# Shaping a nanobody against a VRR-NUC domain-containing protein

The target is a VRR-NUC domain-containing protein from Nocardiaceae, possibly a single domain of it.

Target sequence: MTKANVENGVYRLIALHLRRKYPDVMFHFDLSGVHNPSRYSRGLYAELNGTRGWPDLHIAARSHPLFGSFIGLYIEIKADGTTIRKRDGSLVADPHIREQAEVIKRLNATGHYAAFGVGYQSCKQLIDAYLTGSAKEIVEF

Starting nanobody, numbered sequentially rather than by an antibody scheme: QVQLQESGGGLVQAGGSLRLSCAVSGIIFLTYEMYWYRQAPGKQRELVAIIEPVGNTEYADSAKGRFTISRDNTKNTVYLQMDNLKPEDTAVYYCNANNYGTRYWGQGTQVTVSS

A model of the two together, with the target as the first chain:
Amino acid sequence: MTKANVENGVYRLIALHLRRKYPDVMFHFDLSGVHNPSRYSRGLYAELNGTRGWPDLHIAARSHPLFGSFIGLYIEIKADGTTIRKRDGSLVADPHIREQAEVIKRLNATGHYAAFGVGYQSCKQLIDAYLTGSAKEIVEF
Amino acid sequence: QVQLQESGGGLVQAGGSLRLSCAVSGIIFLTYEMYWYRQAPGKQRELVAIIEPVGNTEYADSAKGRFTISRDNTKNTVYLQMDNLKPEDTAVYYCNANNYGTRYWGQGTQVTVSS
Repeated sequence: MTKANVENGVYRLIALHLRRKYPDVMFHFDLSGVHNPSRYSRGLYAELNGTRGWPDLHIAARSHPLFGSFIGLYIEIKADGTTIRKRDGSLVADPHIREQAEVIKRLNATGHYAAFGVGYQSCKQLIDAYLTGSAKEIVEF
Repeated sequence: QVQLQESGGGLVQAGGSLRLSCAVSGIIFLTYEMYWYRQAPGKQRELVAIIEPVGNTEYADSAKGRFTISRDNTKNTVYLQMDNLKPEDTAVYYCNANNYGTRYWGQGTQVTVSS
């Protein structure tokens, strides 16, 4: 199974989750950069979309107040097993991931919540926390 | 100005417990992963625990089952609960904030575990 096919499976599960649990929430998957079959379409896409590394998923909703004060959610979706950071916390050297990380940091700086989501469960957890404020910060002794 | 201030260190007997805190200001806390590191005299700094913004955690093998990292996003604070402490846990413990390679460090708090 290719990396793109695995990621598409994650997209489908996320879309199902959103439709079932959050039927009134607007969202958009940007697949244009992945599926542009013509030279003209690829050229136009590059002309119109100057920011490389734009996240795959946008949820056009304000965060729940208990989560924070954000005006939209962006998730760069990765297949299960994808490594974003090394064990020491530094970012992996992959230039595509580094481009995406820079976009994420810029989106965060402008009032959006943006993050990588590795696999369906990680993405689901973030979406649920963002929309319901249900993220748990466990203070244990 | 970005500030990370650790507290809660001290002297404790082996088998005891201690809770470290790290208060964070000057960043958008929810966008940062939070880390605890430690450094014993004469040794390299080593990872202890990581907590993601939405609560997922990772632990070094030496910490699993004894230490618990947590965060309170309403107070911009990360915690390390340390149980069943051993003399080998004696170190300066450092808080670290990391947003995809943008990192900030605290000054550290001393933990000393006596036999």

Every structure and binding change here comes from a computational model, not from measurement.

## CDR2 and CDR3 contacts

Rate the binder replacements I50->N in CDR2 and Y100->N in CDR3, made together: do they help, hurt, or do neither?

Result: They hurt predicted binding badly, so the starting design remains the baseline. Binder I50 rests against target R85. Binder Y100 nestles among target I84, L91, A101, I104 and F116, with hydrogen bonds from its own backbone to K105 and to the backbone of F116. The mutant cannot be placed reliably on the target. Small, polar asparagine probably fails to replace the nonpolar packing, though this pair cannot show how the blame divides.

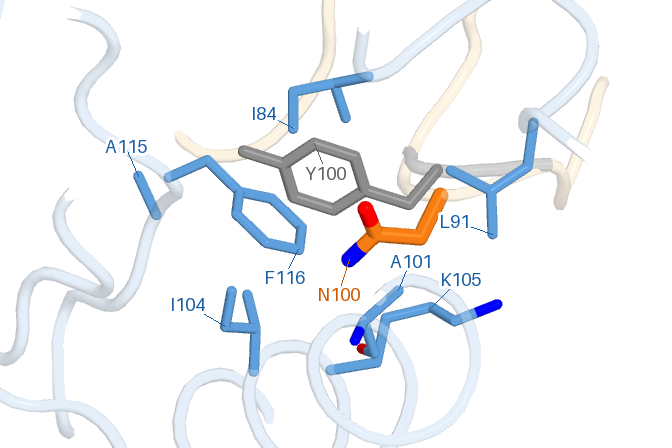
Y100->N laid onto the baseline pose near target I84, L91, I104 and F116, with the old side chain gray, the new one orange and target residues blue. In every panel, a dashed line is a polar contact in that particular model; the text goes by what most predictions agree on, which may be fewer bonds.

## CDR1 and the neighboring CDR2

Is T31->V, in the binder's CDR1, an upgrade over the baseline for binding?

Result: Yes, it is a predicted upgrade, and it is carried forward. Threonine lies against target N108 and Y113, and valine keeps both while also reaching F70. The two side chains are similar in shape, but valine has a methyl group in place of the hydroxyl, which likely suits these aromatic neighbors better.

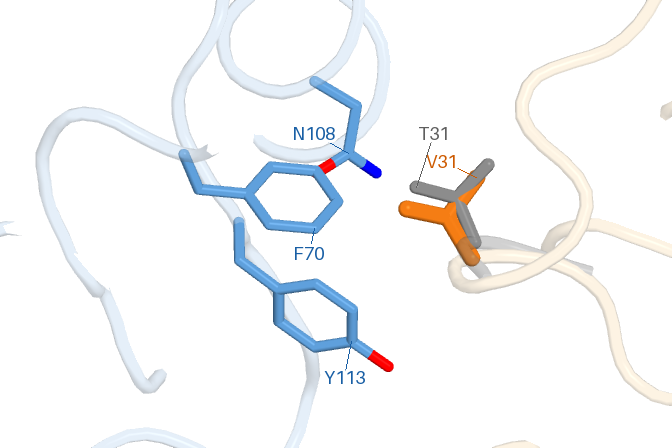
T31->V beside target F70, N108 and Y113.

How would you rate L30->Q in CDR1 plus V54->D in CDR2 as a modification to the binder?

Result: Very harmful, the model predicts, and the baseline stands. Binder L30 leans on target F67 and F70, and V54 on target Q125 and L126. Their backbones also form hydrogen bonds to target Y113 and Q125, respectively. No convincing bound arrangement emerges for the mutant. Polar or charged groups are plausibly costly to bury against these largely greasy patches, but neither replacement is tested alone here.

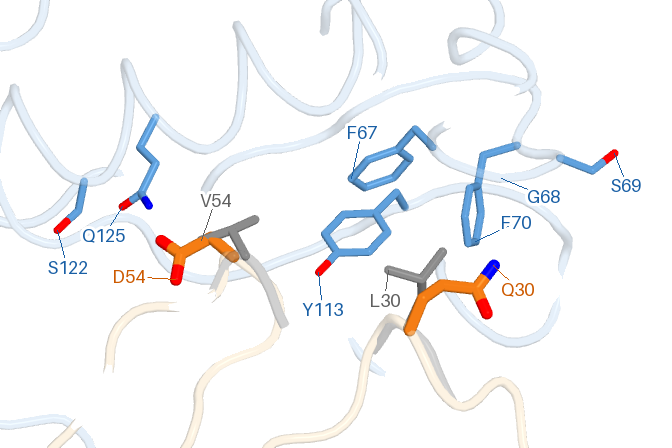
L30->Q and V54->D laid onto the baseline pose, with target F67, F70, Y113 and Q125.

## The flanks of CDR3

Does T102->Y in the binder's CDR3 help, hurt, or make no difference?

Result: It hurts in the prediction and is dropped. Threonine hydrogen-bonds to target K105, and tyrosine keeps that bond while adding packing against the lysine. However, binder N99 loses its contact with K105, and the backbone of binder Y100 loses its hydrogen bond to it. The larger ring seems to gain its contact at its neighbors' expense.

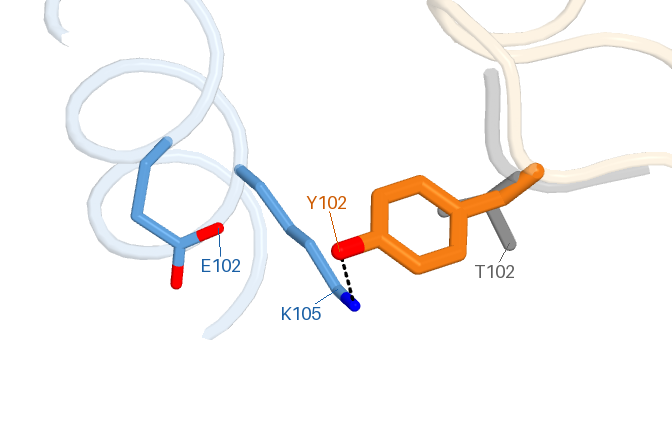
T102->Y near target E102 and K105.

Would N98->D, also in CDR3, be an upgrade for the binder?

Result: No, it is a computed downgrade, so N98 stays. Asparagine forms a hydrogen bond to the backbone of target G89, whereas aspartate only grazes that residue. The salt bridge from binder E58 to target R85 also disappears, as does the bond from binder R103 to the backbone of target D88. Aspartate lacks the amide's hydrogen-bond donor, and its charge may be unwelcome near D88.

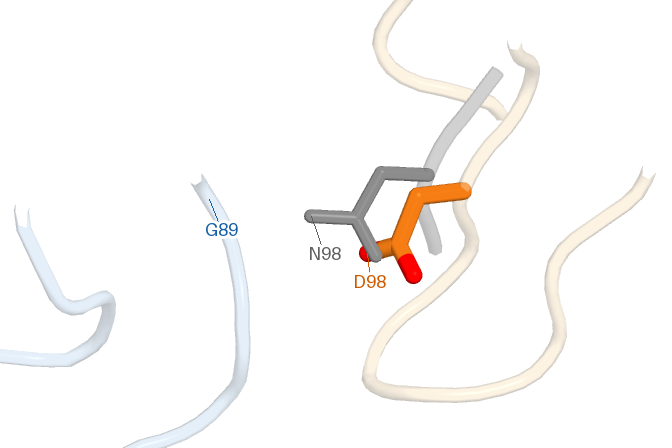
N98->D next to target G89.

## Along CDR2

How does V54->N, alone in CDR2, rate as a change to the binder?

Result: Strongly harmful to modelled binding, and it is not kept. Valine's packing on target Q125 and L126 and its backbone bond to Q125 give way to an asparagine with no lasting contact. Binder N56 loses its hydrogen bond to Q125 too. This suggests that the position needs nonpolar surface, which also fits the earlier mutant containing V54->D.

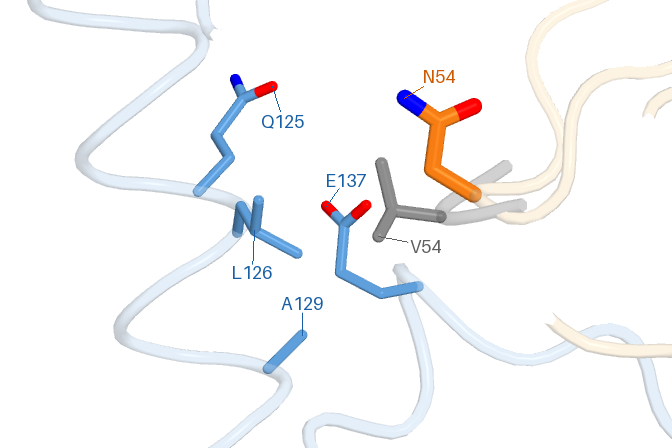
V54->N with target Q125, L126, A129 and E137.

Rate V54->L at the same binder position: helps, hurts, or neutral?

Result: It helps, by prediction, and joins V31 in the baseline. Like valine, leucine sits against target Q125 and L126, although the hydrogen bonds to Q125 from its own backbone and from binder N56 are gone. The contacts alone do not explain the gain. Perhaps the longer nonpolar side chain covers this helical surface more fully.

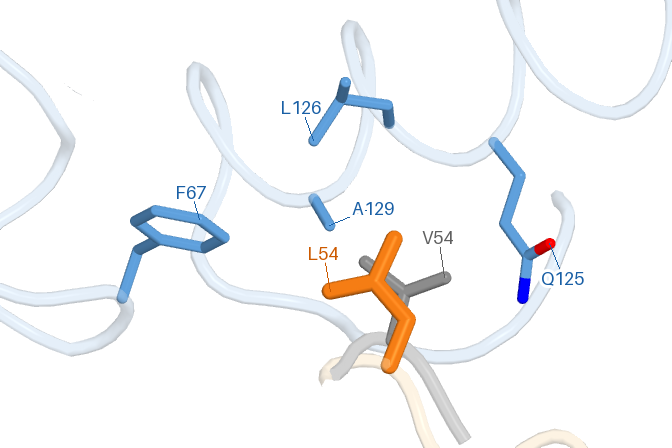
V54->L with target F67, Q125, L126 and A129.

Is E58->D, further along the binder's CDR2, an upgrade over this baseline?

Result: No, it is predicted to be a sideways move, and E58 remains. Glutamate forms salt bridges with target R85 and R87, while the shorter aspartate pairs only with R87. Keeping a negative charge near these arginines may matter more than the exact pairing.

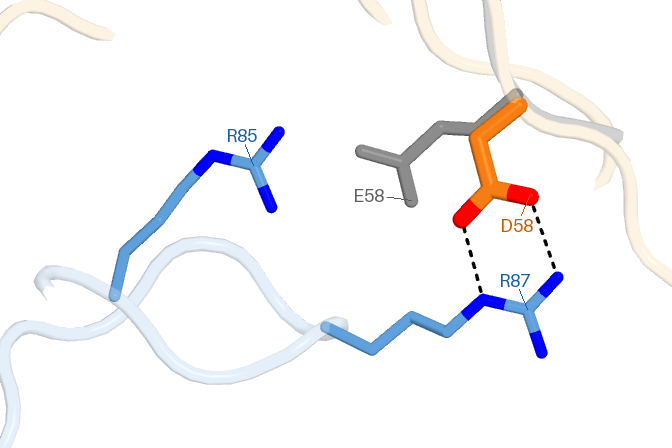
E58->D beside target R85 and R87.

## The CDR1 and CDR3 loops

How would you rate the binder with both I28->T in CDR1 and N99->Q in CDR3?

Result: The pair is expected to be beneficial, and both replacements enter the baseline. Threonine touches target F70 just as isoleucine does. Glutamine retains asparagine's contact with target K105 and adds a hydrogen bond to target N108. Its extra reach is a plausible source of the gain, but the credit cannot be assigned to either replacement alone.

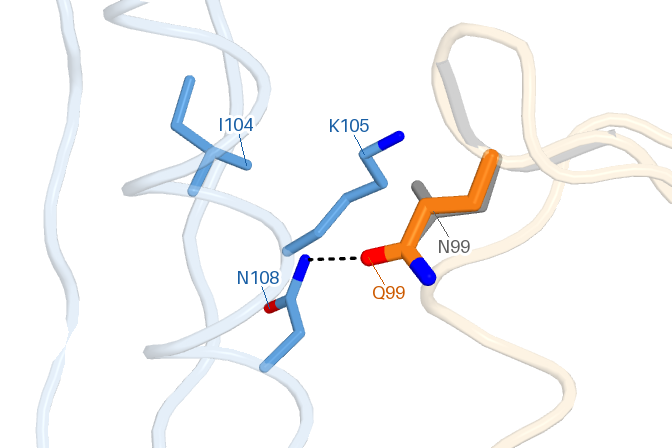
N99->Q near target I104, K105 and N108.

Does Y100->D in the binder's CDR3 help, hurt, or leave binding alone?

Result: It hurts severely in the model and is discarded. In this baseline, tyrosine fills a pocket formed by target I84, L91, A101, I104, K105 and F116, and keeps its hydrogen bonds to the last two. With aspartate, the model finds no trustworthy placement for the binder. A short, charged side chain would probably leave the pocket underfilled and be costly to strip of water.

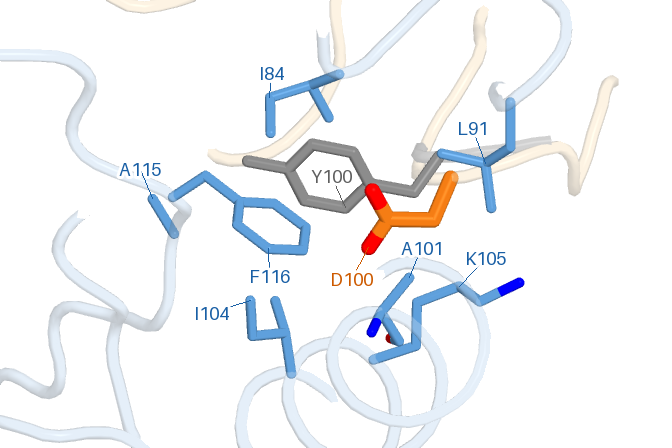
Y100->D laid onto the baseline pose among target I84, L91, A101, I104 and F116.

Is R103->K, in the same binder loop, a step up from the baseline?

Result: No, predicted binding is about level, so R103 is retained. Both residues hydrogen-bond to the backbone of target D88 and lie against G89, suggesting that either long, positive side chain serves. Elsewhere, binder L47 gains packing with target R87, binder E58 regains a salt bridge to it, and binder N98 settles against target G89. These additions bring no clear benefit.

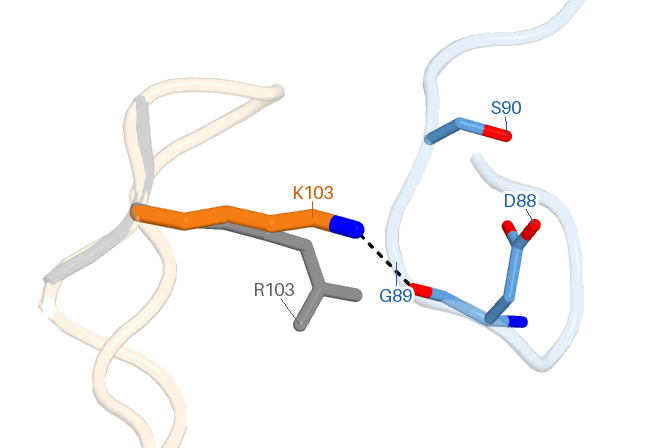
R103->K alongside target D88, G89 and S90.

## Around target R85

How does E52->Y in CDR2 rate as a modification to the binder?

Result: Harmful, according to the prediction, and the baseline is unchanged. Glutamate makes a salt bridge with target R85, which tyrosine exchanges for a hydrogen bond and packing. Binder L30 also loses its backbone bond to target Y113, and binder L54 loses the contact it has with target A129 in this baseline. A neutral ring may be a poorer partner for the arginine, and its bulk may shift the binder.

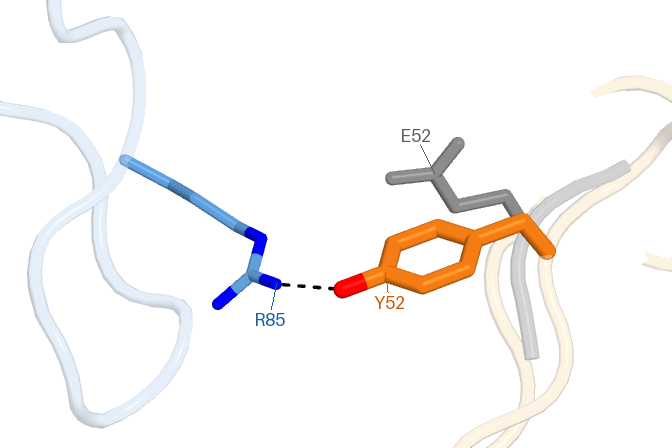
E52->Y next to target R85.

## The CDR3 pocket and the edge of CDR2

Rate the binder replacements Y59->Q in CDR2 and Y100->F in CDR3 together: helpful, hurtful, or neutral?

Result: They hurt computed binding greatly, and neither is kept. Y59 only brushes target R87, and glutamine finds no consistent partner. F100 preserves most of the pocket packing but loses target I84 and the hydrogen bonds to K105 and F116. Binder Y37 no longer bonds to the backbone of target D88, and binder L54 leaves target A129. The pocket losses look important, but this mutant cannot separate the two replacements.

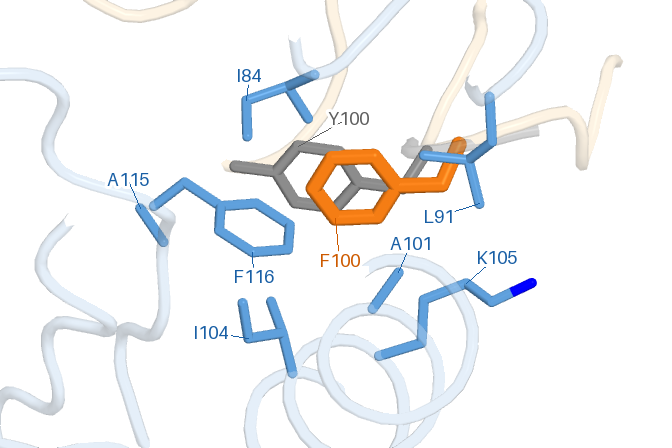
Y100->F among target I84, L91, I104, K105 and F116.

Is Y100->Q in the binder's CDR3 an upgrade over the baseline?

Result: No, it is a steep predicted downgrade, and tyrosine stays. The mutant's position on the target is too uncertain for new contacts to be read. Glutamine can form hydrogen bonds, but it presumably cannot replace the broad ring that meets target L91, I104 and F116.

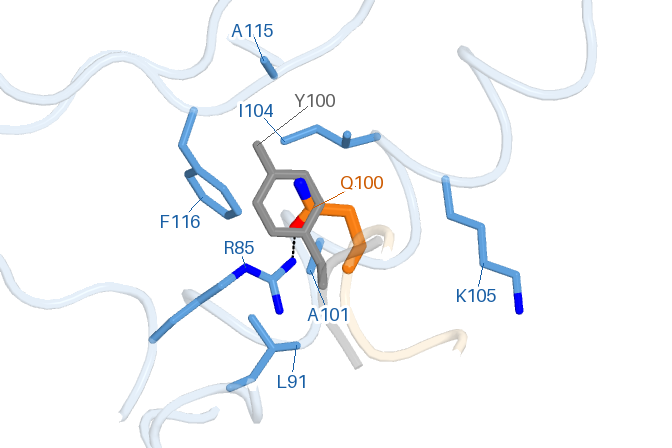
Y100->Q with target R85, L91, A101, I104 and F116.

How would you rate Y100->K at that same binder position?

Result: Highly harmful to expected binding, so it too is set aside. Tyrosine's well-defined seat in the pocket gives way to a complex that cannot be modelled with confidence. Lysine has a hydrocarbon stretch, but it is flexible and ends in a charge. Taken with aspartate, it suggests that this pocket accepts neither sign of charge.

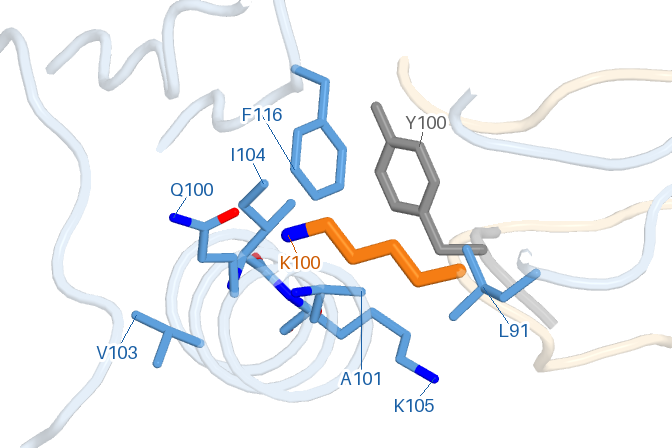
Y100->K laid onto the baseline pose near target L91, A101, I104, K105 and F116.

Does Y100->F on its own help the binder, hurt it, or do neither?

Result: It hurts predicted binding, though less than the other replacements here, and the baseline holds. Phenylalanine still meets target L91, A101, I104, K105 and F116, but the I84 contact and the hydrogen bonds to K105 and F116 vanish. Binder Y37 loses its bond to target D88, and binder L54 parts from target Q125 and A129. The ring apparently does much of the work, while the hydroxyl may help seat it. Since the mutant that also carries Y59->Q fares worse, that replacement probably adds a cost that its faint contact does not explain.

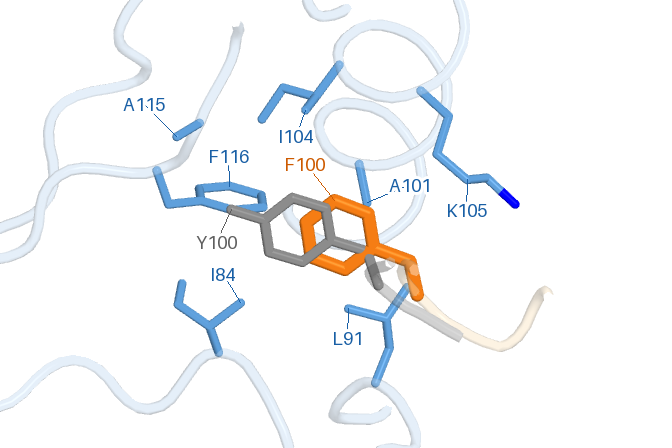
Y100->F with target I84, L91, A101, I104, K105 and F116.

## The whole interface

The best design carries I28->T, T31->V, V54->L and N99->Q. It is predicted to bind far better than the starting nanobody, and its interface is modelled with confidence.

Final sequence: QVQLQESGGGLVQAGGSLRLSCAVSGITFLVYEMYWYRQAPGKQRELVAIIEPLGNTEYADSAKGRFTISRDNTKNTVYLQMDNLKPEDTAVYYCNANQYGTRYWGQGTQVTVSS

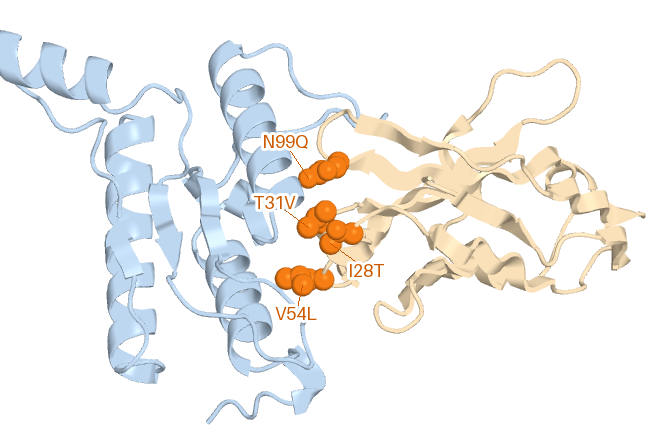
The final complex, with the target pale blue, the binder pale orange and the side chains that differ from the start as orange spheres.

Above all, the predictions favor tyrosine at binder position 100, in the pocket around target L91, I104 and F116. They also favor nonpolar binder residues on nearby surfaces: L30 and V31 by the target's F67, F70 and Y113 patch, and leucine at 54 against target Q125, L126 and A129.

Among polar contacts, they favor acidic binder residues at 52 and 58 facing target R85 and R87, asparagine at 98 for the backbone of target G89, and arginine or lysine at 103 for that of target D88. Binder Q99, favored in combination with T28, reaches target N108, while compact T102 suits target K105.

The predictions argue against charged or nonaromatic polar residues at binder position 100, small polar ones at 54, aspartate at 98, and tyrosine at 52 or 102, where new local packing comes with losses elsewhere.